How does a binder grip a surface that offers an exposed strand, a patch of hydrophobic side chains and charges of both signs? It must pair with backbone groups and cover greasy atoms without stranding a charge away from water. That is the problem posed by this DUF695 domain-containing protein from Niastella yeongjuensis, and our binder is a nanobody. All structures and effects here come from computation, with none measured in an experiment.

The target: MAYLILTSNHSKTNNTKHYVGGQLLTDIRILAICKYEDAPGYYLFYCGADWNEFTDTYHDSIEDAIDQAEFEFANTHSDWIFTRK

The starting nanobody: QVQLVESGGSLVQPGGSLRLSCAASGRVSDILIVGWFRQAPGKEREFVAAIVWEVDYTNYADSAKGRFTLSRDNTKNTVYLQMNSLKPDDTAVYYCAAAVEDANMPIMEDYQYWGQGTQVTVSS

Predicted structure:
Amino acid sequence: MAYLILTSNHSKTNNTKHYVGGQLLTDIRILAICKYEDAPGYYLFYCGADWNEFTDTYHDSIEDAIDQAEFEFANTHSDWIFTRK
Amino acid sequence: QVQLVESGGSLVQPGGSLRLSCAASGRVSDILIVGWFRQAPGKEREFVAAIVWEVDYTNYADSAKGRFTLSRDNTKNTVYLQMNSLKPDDTAVYYCAAAVEDANMPIMEDYQYWGQGTQVTVSS
């Protein structure tokens, strides 16, 4: 549905911290928003540079997912790429 | 191929309201995003607002936020731009555009199909 490649213009705010296996996740490079037919909401995936998923959050709307990304990474709101997949 | 036809451009007084329409035809199933851009005399074309065709997600330029509302009528393949509290600075030719490939909403180079434009003039 939509994806965002994080660049130096997208400063971490440190408003949210993600832990995987007890370790702080620090190498998020790509954010992706997906909508599945059998779920009413939207997944925000936190990915590395090779698109491997580290973790996700779940939101009632695409606006909420986009707002969460802005809350965590500044200046992201207008940089999303929309796609059919 | 996608064809876009704008309508509704007019002369209005400052503080007035106007509703623009963009009717899509042709291969409308190819449309991913419909956007509105505008170009004032002597200025470059600029982003106003856009809507994702399949989802009710809209994005607005700062100059449009709070005054303009973008909506879609799914039964008519038509997008509407409701413009309230119009100012002389809103005077421009308004263009409807469609993206059929991956697109960033404010980036006009990501849109493949364009209407011919409709003139909006805000003057006393």

Numbering runs sequentially along each chain, with no antibody scheme. Every mutation is in the binder, and each round is compared with the baseline, the best design so far.

At the outset, the binder's CDR1 lies along the target's Phe82, Thr83 and Arg84. From CDR2, Tyr57 covers the target's Phe82 and its helix residues Ile62, Glu63 and Ile66. In CDR3, Ala103 pairs backbone to backbone with that same phenylalanine.

What happens with Ser29Gly, Ile33Asp, Asp56Glu and Tyr57Trp? They are predicted to be very harmful. No reliable binding arrangement emerges, so there are no new contacts to read. Ile33 and Tyr57 both lay against the target's Phe82, where a charge or a larger ring may fit poorly.

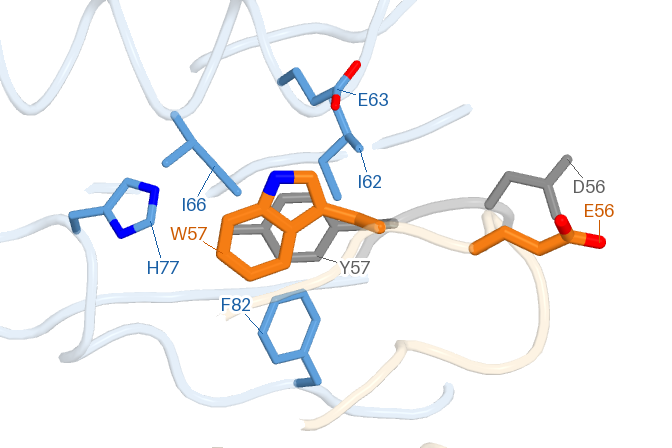
Tyr57Trp and Asp56Glu near the target's Ile62, Glu63 and Phe82, with old side chains gray, new ones orange and target residues blue. In every panel, a dashed line is a polar contact in that particular model; the text follows the consensus of the predictions, so the two can differ.

How do Asn59Arg and Asp102Thr fare? We expect a weaker binder. Arg59 reaches the target's Ser78, but position 102 gives up the target's Ile81 and swaps a hydrogen bond to Thr83 for one to the Phe82 backbone. That may be a poor exchange, and the starting design stays.

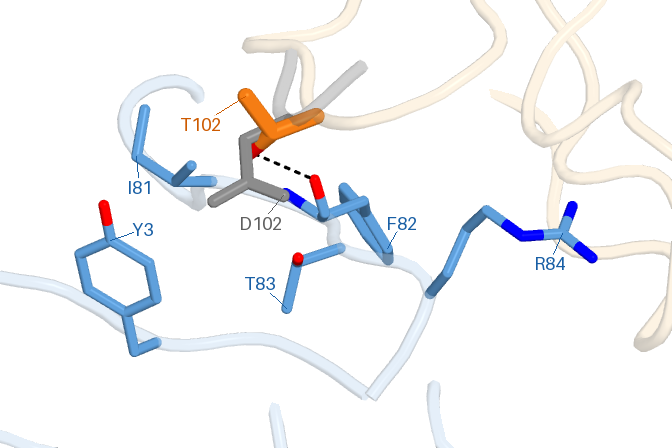
Asp102Thr beside the target's Ile81, Phe82 and Thr83.

What about Asp30Ile, Leu32Ile, Val55Phe and Asn104Gly? The set is predicted to be harmless, though no advance. Position 30 still bonds to the target's Arg84 through its own backbone, which needs no particular side chain. Ile32 adds the target's Arg84 and Phe55 its Ile62, perhaps offsetting Asn104's lost bond to the target's Ser78 backbone.

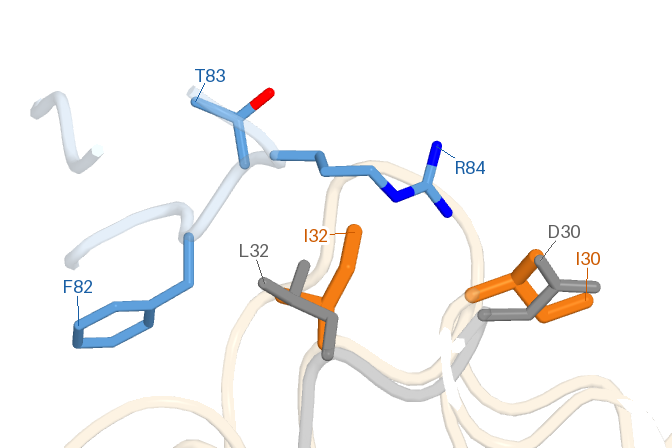
Leu32Ile and Asp30Ile by the target's Phe82, Thr83 and Arg84.

And Val100Thr with Ala103Gly, in CDR3? Predicted binding hardly moves. Position 100 only grazes the target's Arg84 either way, and glycine keeps the backbone pairing with the target's Phe82, so the alanine methyl seems dispensable.

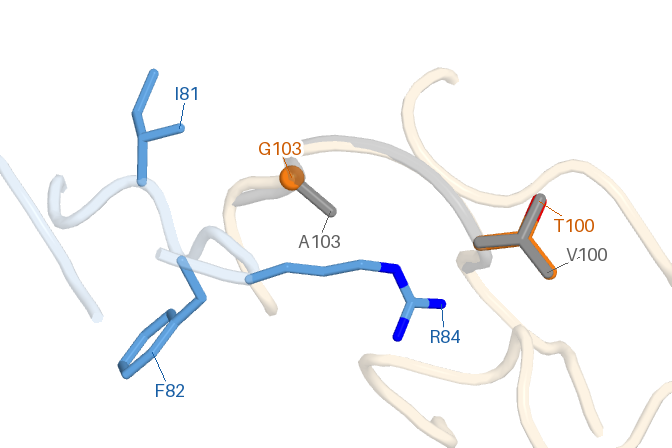
Ala103Gly and Val100Thr near the target's Phe82 and Arg84.

What do Val52Phe and Asp56Glu bring? These too are predicted to be harmless, and are left behind. Phe52 extends from the target's Phe82 to Met1 and Ile62, while position 56 loses its faint touch on the target's Glu63. The contacts don't explain why the extra coverage earns nothing.

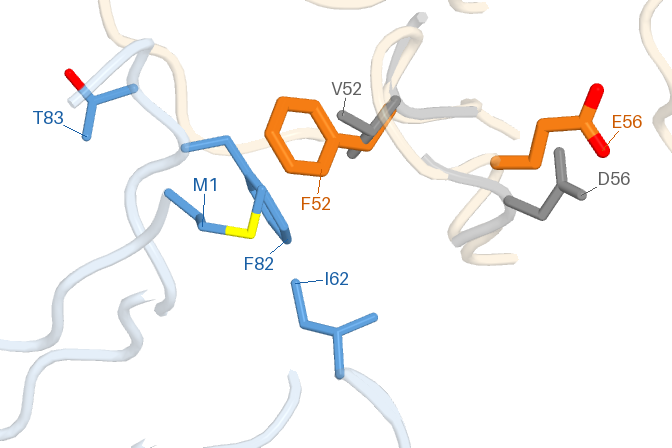
Val52Phe and Asp56Glu with the target's Met1, Ile62 and Phe82.

Suppose we pair Ile33Tyr with Tyr57Asn? A much weaker binder is expected, and the complex cannot be modelled with confidence. Both positions touched the target's Phe82. Added bulk at one or the missing ring at the other could be responsible.

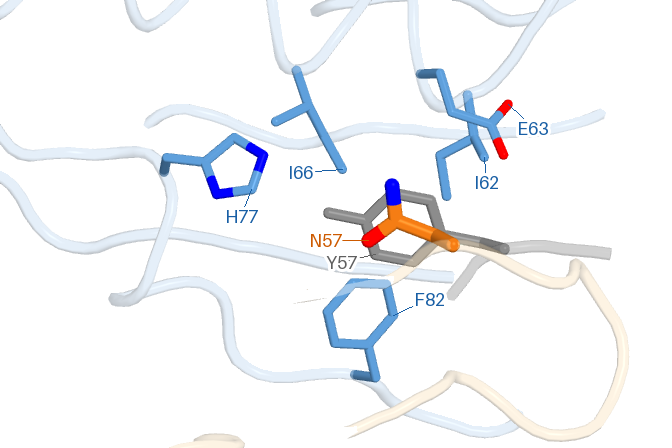
Tyr57Asn facing the target's Ile62, Ile66 and Phe82.

Where do Ile31Val and Tyr57Lys lead? The prediction is that they are harmful. Position 31 stays at the fringe, near the target's Arg84, and Lys57 meets the target's Ile62, Glu63, Ile66 and Phe82 as tyrosine did. A flexible, charged chain probably covers this largely hydrophobic patch less well than a flat ring.

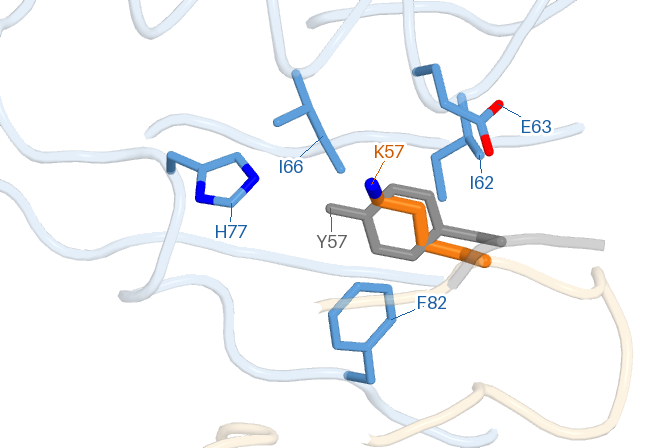
Tyr57Lys among the target's Ile62, Glu63, Ile66 and Phe82.

What of Asp30Tyr, Leu32Phe, Asp102Tyr and Pro106Val? This should be a weaker binder, by prediction. Phe32 reaches the target's Arg84, new backbone bonds form to that arginine, and Val106 settles against the target's Ser78. But Tyr102 loses the target's Ile81 and the bond to Thr83, and the binder's Ile33 leaves the target's Phe82. The losses apparently outweigh the gains.

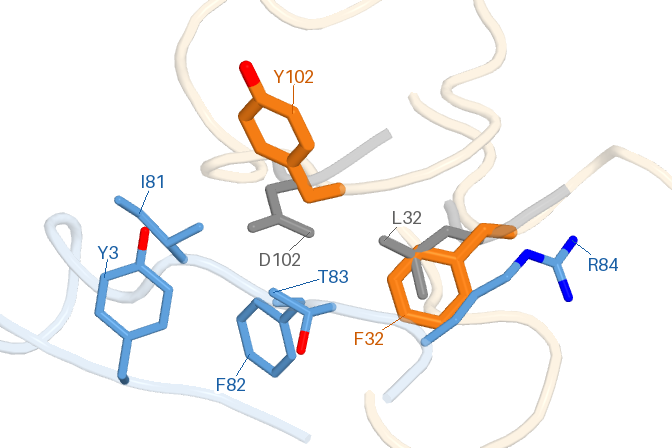
Asp102Tyr and Leu32Phe along the target's strand from Ile81 to Arg84.

How does the interface take Ile33Leu, Val100Trp, Asp102Thr and Ala103Phe? They are predicted to be severely harmful, leaving no trustworthy model of the complex. Ala103 sat directly against the target's strand, so a ring there might obstruct backbone pairing, although this round cannot isolate it.

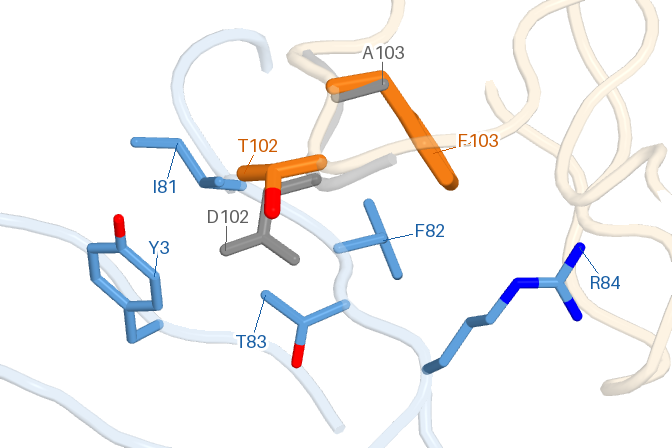
Asp102Thr and Ala103Phe next to the target's Ile81, Phe82 and Thr83.

What follows from Leu32Phe, Val52Asn, Glu54Met and Tyr57Leu? Expected binding weakens. Phe32 and Met54 gain the target's Arg84, but Leu57 misses its Ile66, polar Asn52 mostly withdraws from its Phe82, and the binder's Ile33 leaves that ring too. Thinner hydrophobic cover is a plausible cause, along with Asp102's lost bond to the target's Thr83.

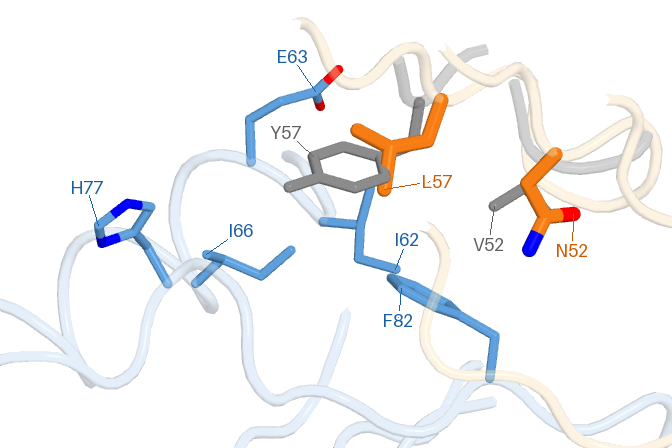
Tyr57Leu and Val52Asn near the target's Ile62, Ile66 and Phe82.

And if we make Ser29Thr, Asp30Leu, Ile33Arg and Asp56Asn? The result is expected to be a far weaker binder, with no dependable placement on the target. Ile33, next to the target's Phe82, is the suspect: the model has failed whenever it is replaced, though always alongside other mutations.

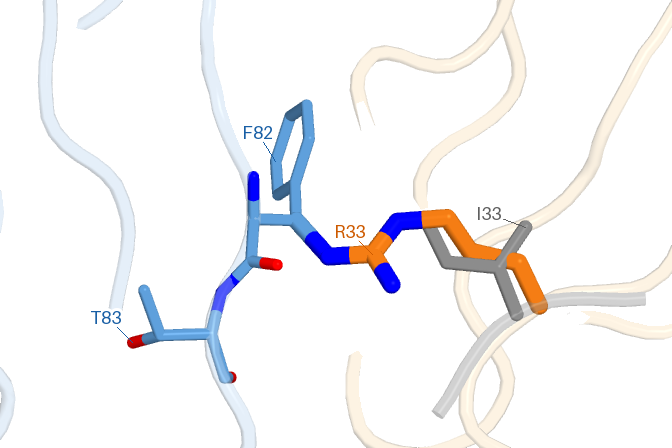
Ile33Arg beside the target's Phe82 and Thr83.

Do Glu54Asp and Asn104Lys change anything? They are predicted to be harmless, and the baseline stands. Neither acid at 54 holds the target steadily. Lys104 gives up the bond to the target's Ser78 backbone but lies against its Asp79 and Ile81, apparently an even trade.

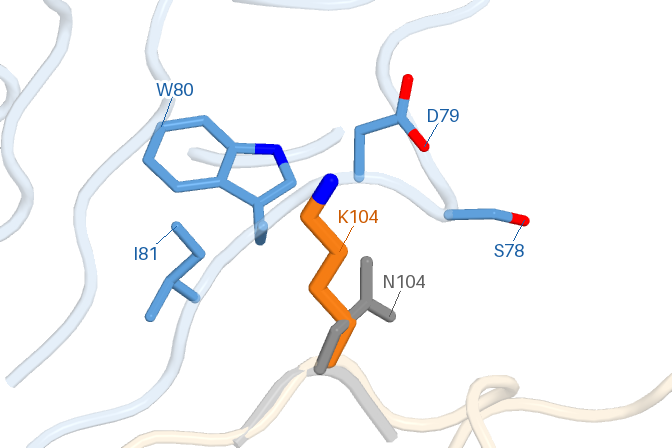
Asn104Lys by the target's Ser78, Asp79 and Ile81.

What comes of Asn59Gln with Pro106Arg? The pair is predicted to be helpful, and both mutations enter the baseline. Each position only brushed the target's loop before. Glutamine, one methylene longer than asparagine, now rests on the target's His77 and bonds to its backbone, while Arg106 leans on its Ser78. The extra reach seems to outweigh the binder's Asn104 slipping off the target's Asp79.

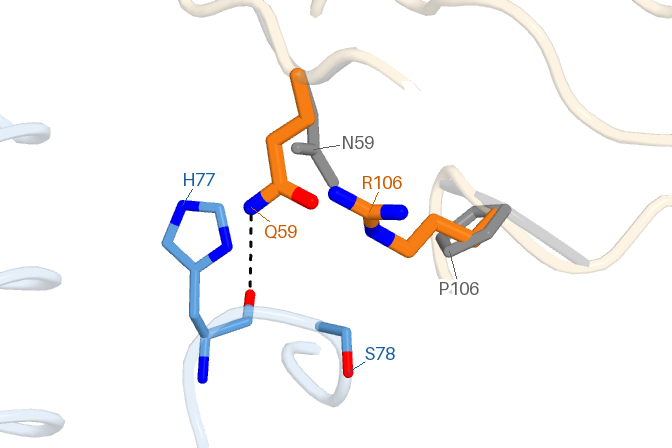
Asn59Gln and Pro106Arg at the target's His77 and Ser78.

How about Ser29Gly, Leu32Phe, Asn104Asp and Arg106Gln? Prediction marks them as harmful, so they are dropped. Gly29 and Gln106 keep their predecessors' contacts, but Asp104 loses the bond to the target's Ser78 and sits near its Asp79, where like charges probably repel. As in the earlier rounds with Phe32, the binder's Ile33 leaves the target's Phe82, and Asp102 loses its bond to the target's Thr83.

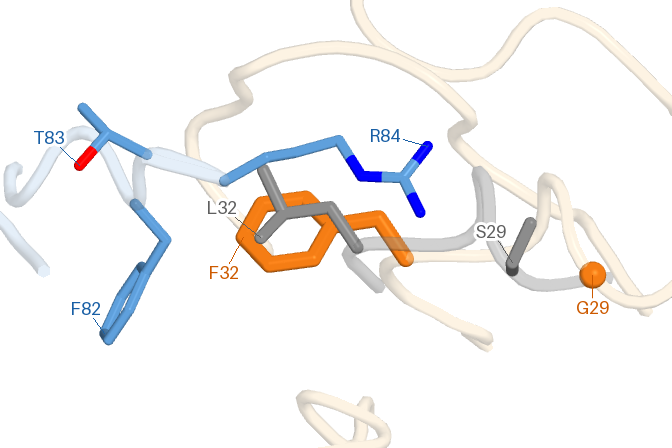
Leu32Phe and Ser29Gly near the target's Phe82, Thr83 and Arg84.

What do Ile31Leu, Trp53Leu, Glu54Trp and Ala103Gly do together? A stronger binder is expected, and all four are carried forward. Where glutamate had no lasting contact, Trp54 lies against the target's Met1, Lys35, Tyr42 and Lys85 and bonds to its Thr83 backbone. An indole suits such a site, offering a broad face and a hydrogen bond donor. Contacts at the other mutated positions are unchanged, so Trp54 is the likeliest cause. The binder's Leu32 and Ile33 both leave the target's Phe82, so those contacts can evidently be spared here.

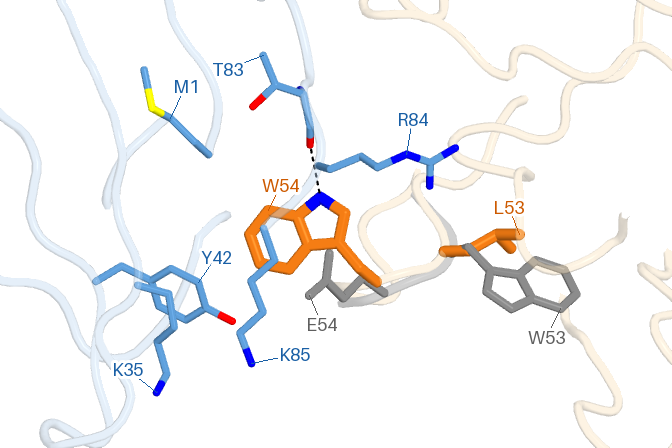
Glu54Trp and Trp53Leu with the target's Met1, Lys35, Tyr42, Thr83 and Lys85.

What happens with Trp54Leu and Val55Phe? The change is predicted to be harmful, and the baseline holds. Leu54 loses all the tryptophan's contacts and merely skims the target's Arg84, while Phe55 adds the target's Phe82. Since Phe55 belonged to a harmless set earlier, the missing indole is the more likely explanation.

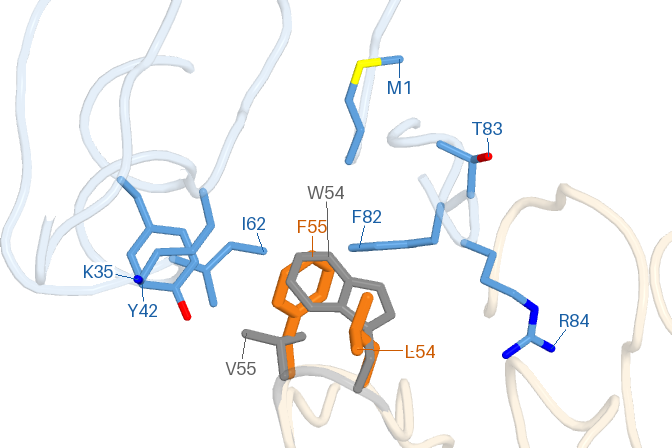
Val55Phe and Trp54Leu near the target's Met1, Tyr42, Ile62 and Phe82.

And Leu31Ile, Tyr57Glu, Asn104Ser and Arg106His? We expect a much weaker binder. Ile31 and His106 keep the old contacts, but Glu57 brings a like charge up to the target's Glu63 and lacks the bond that Tyr57 makes to its His77 in the baseline. Ser104 and Trp54 also lose their bonds to the target's backbone. Repulsion on a largely hydrophobic patch probably contributes.

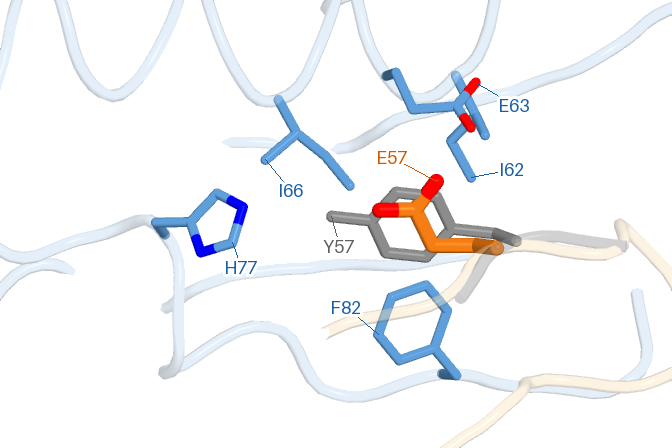
Tyr57Glu close to the target's Glu63, His77 and Phe82.

The best design therefore combines Ile31Leu, Trp53Leu, Glu54Trp, Asn59Gln, Ala103Gly and Pro106Arg. Its interface is modelled with confidence, and it is expected to be a far stronger binder than the start.

Its sequence: QVQLVESGGSLVQPGGSLRLSCAASGRVSDLLIVGWFRQAPGKEREFVAAIVLWVDYTQYADSAKGRFTLSRDNTKNTVYLQMNSLKPDDTAVYYCAAAVEDGNMRIMEDYQYWGQGTQVTVSS

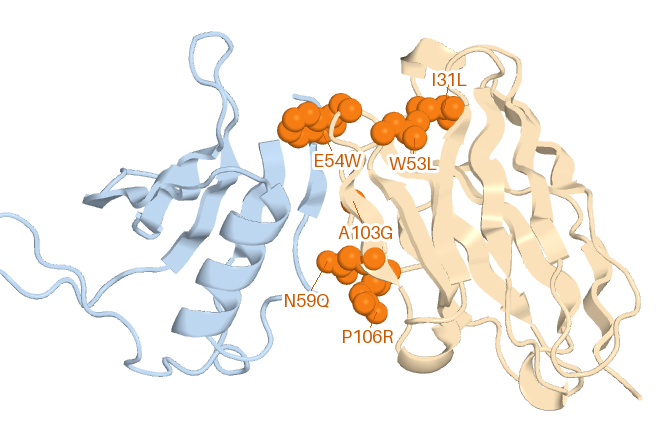
The whole final complex, with the target pale blue, the binder pale orange and side chains that differ from the start as orange spheres.

So what does this target want? The predictions favor aromatic residues at two binder positions: tyrosine at 57, over the target's Ile62, Ile66 and Phe82, and tryptophan at 54, among its Met1, Lys35, Tyr42 and Lys85. They favor hydrophobic side chains at binder positions 52 and 105 around the target's Phe82, and a small residue at 103 for backbone pairing. Along the target's His77 and Ser78, they favor the binder's Gln59 and Arg106, which succeed as a pair. Binder positions 30 and 100 bond to the target's Arg84 through their backbones and appear more tolerant.

They weigh against acids at binder positions 57 and 104, which face the target's Glu63 and Asp79. Phenylalanine at binder position 32 and replacements of Ile33 or Asp102 also appear only in designs predicted to be weaker, though none is tested alone.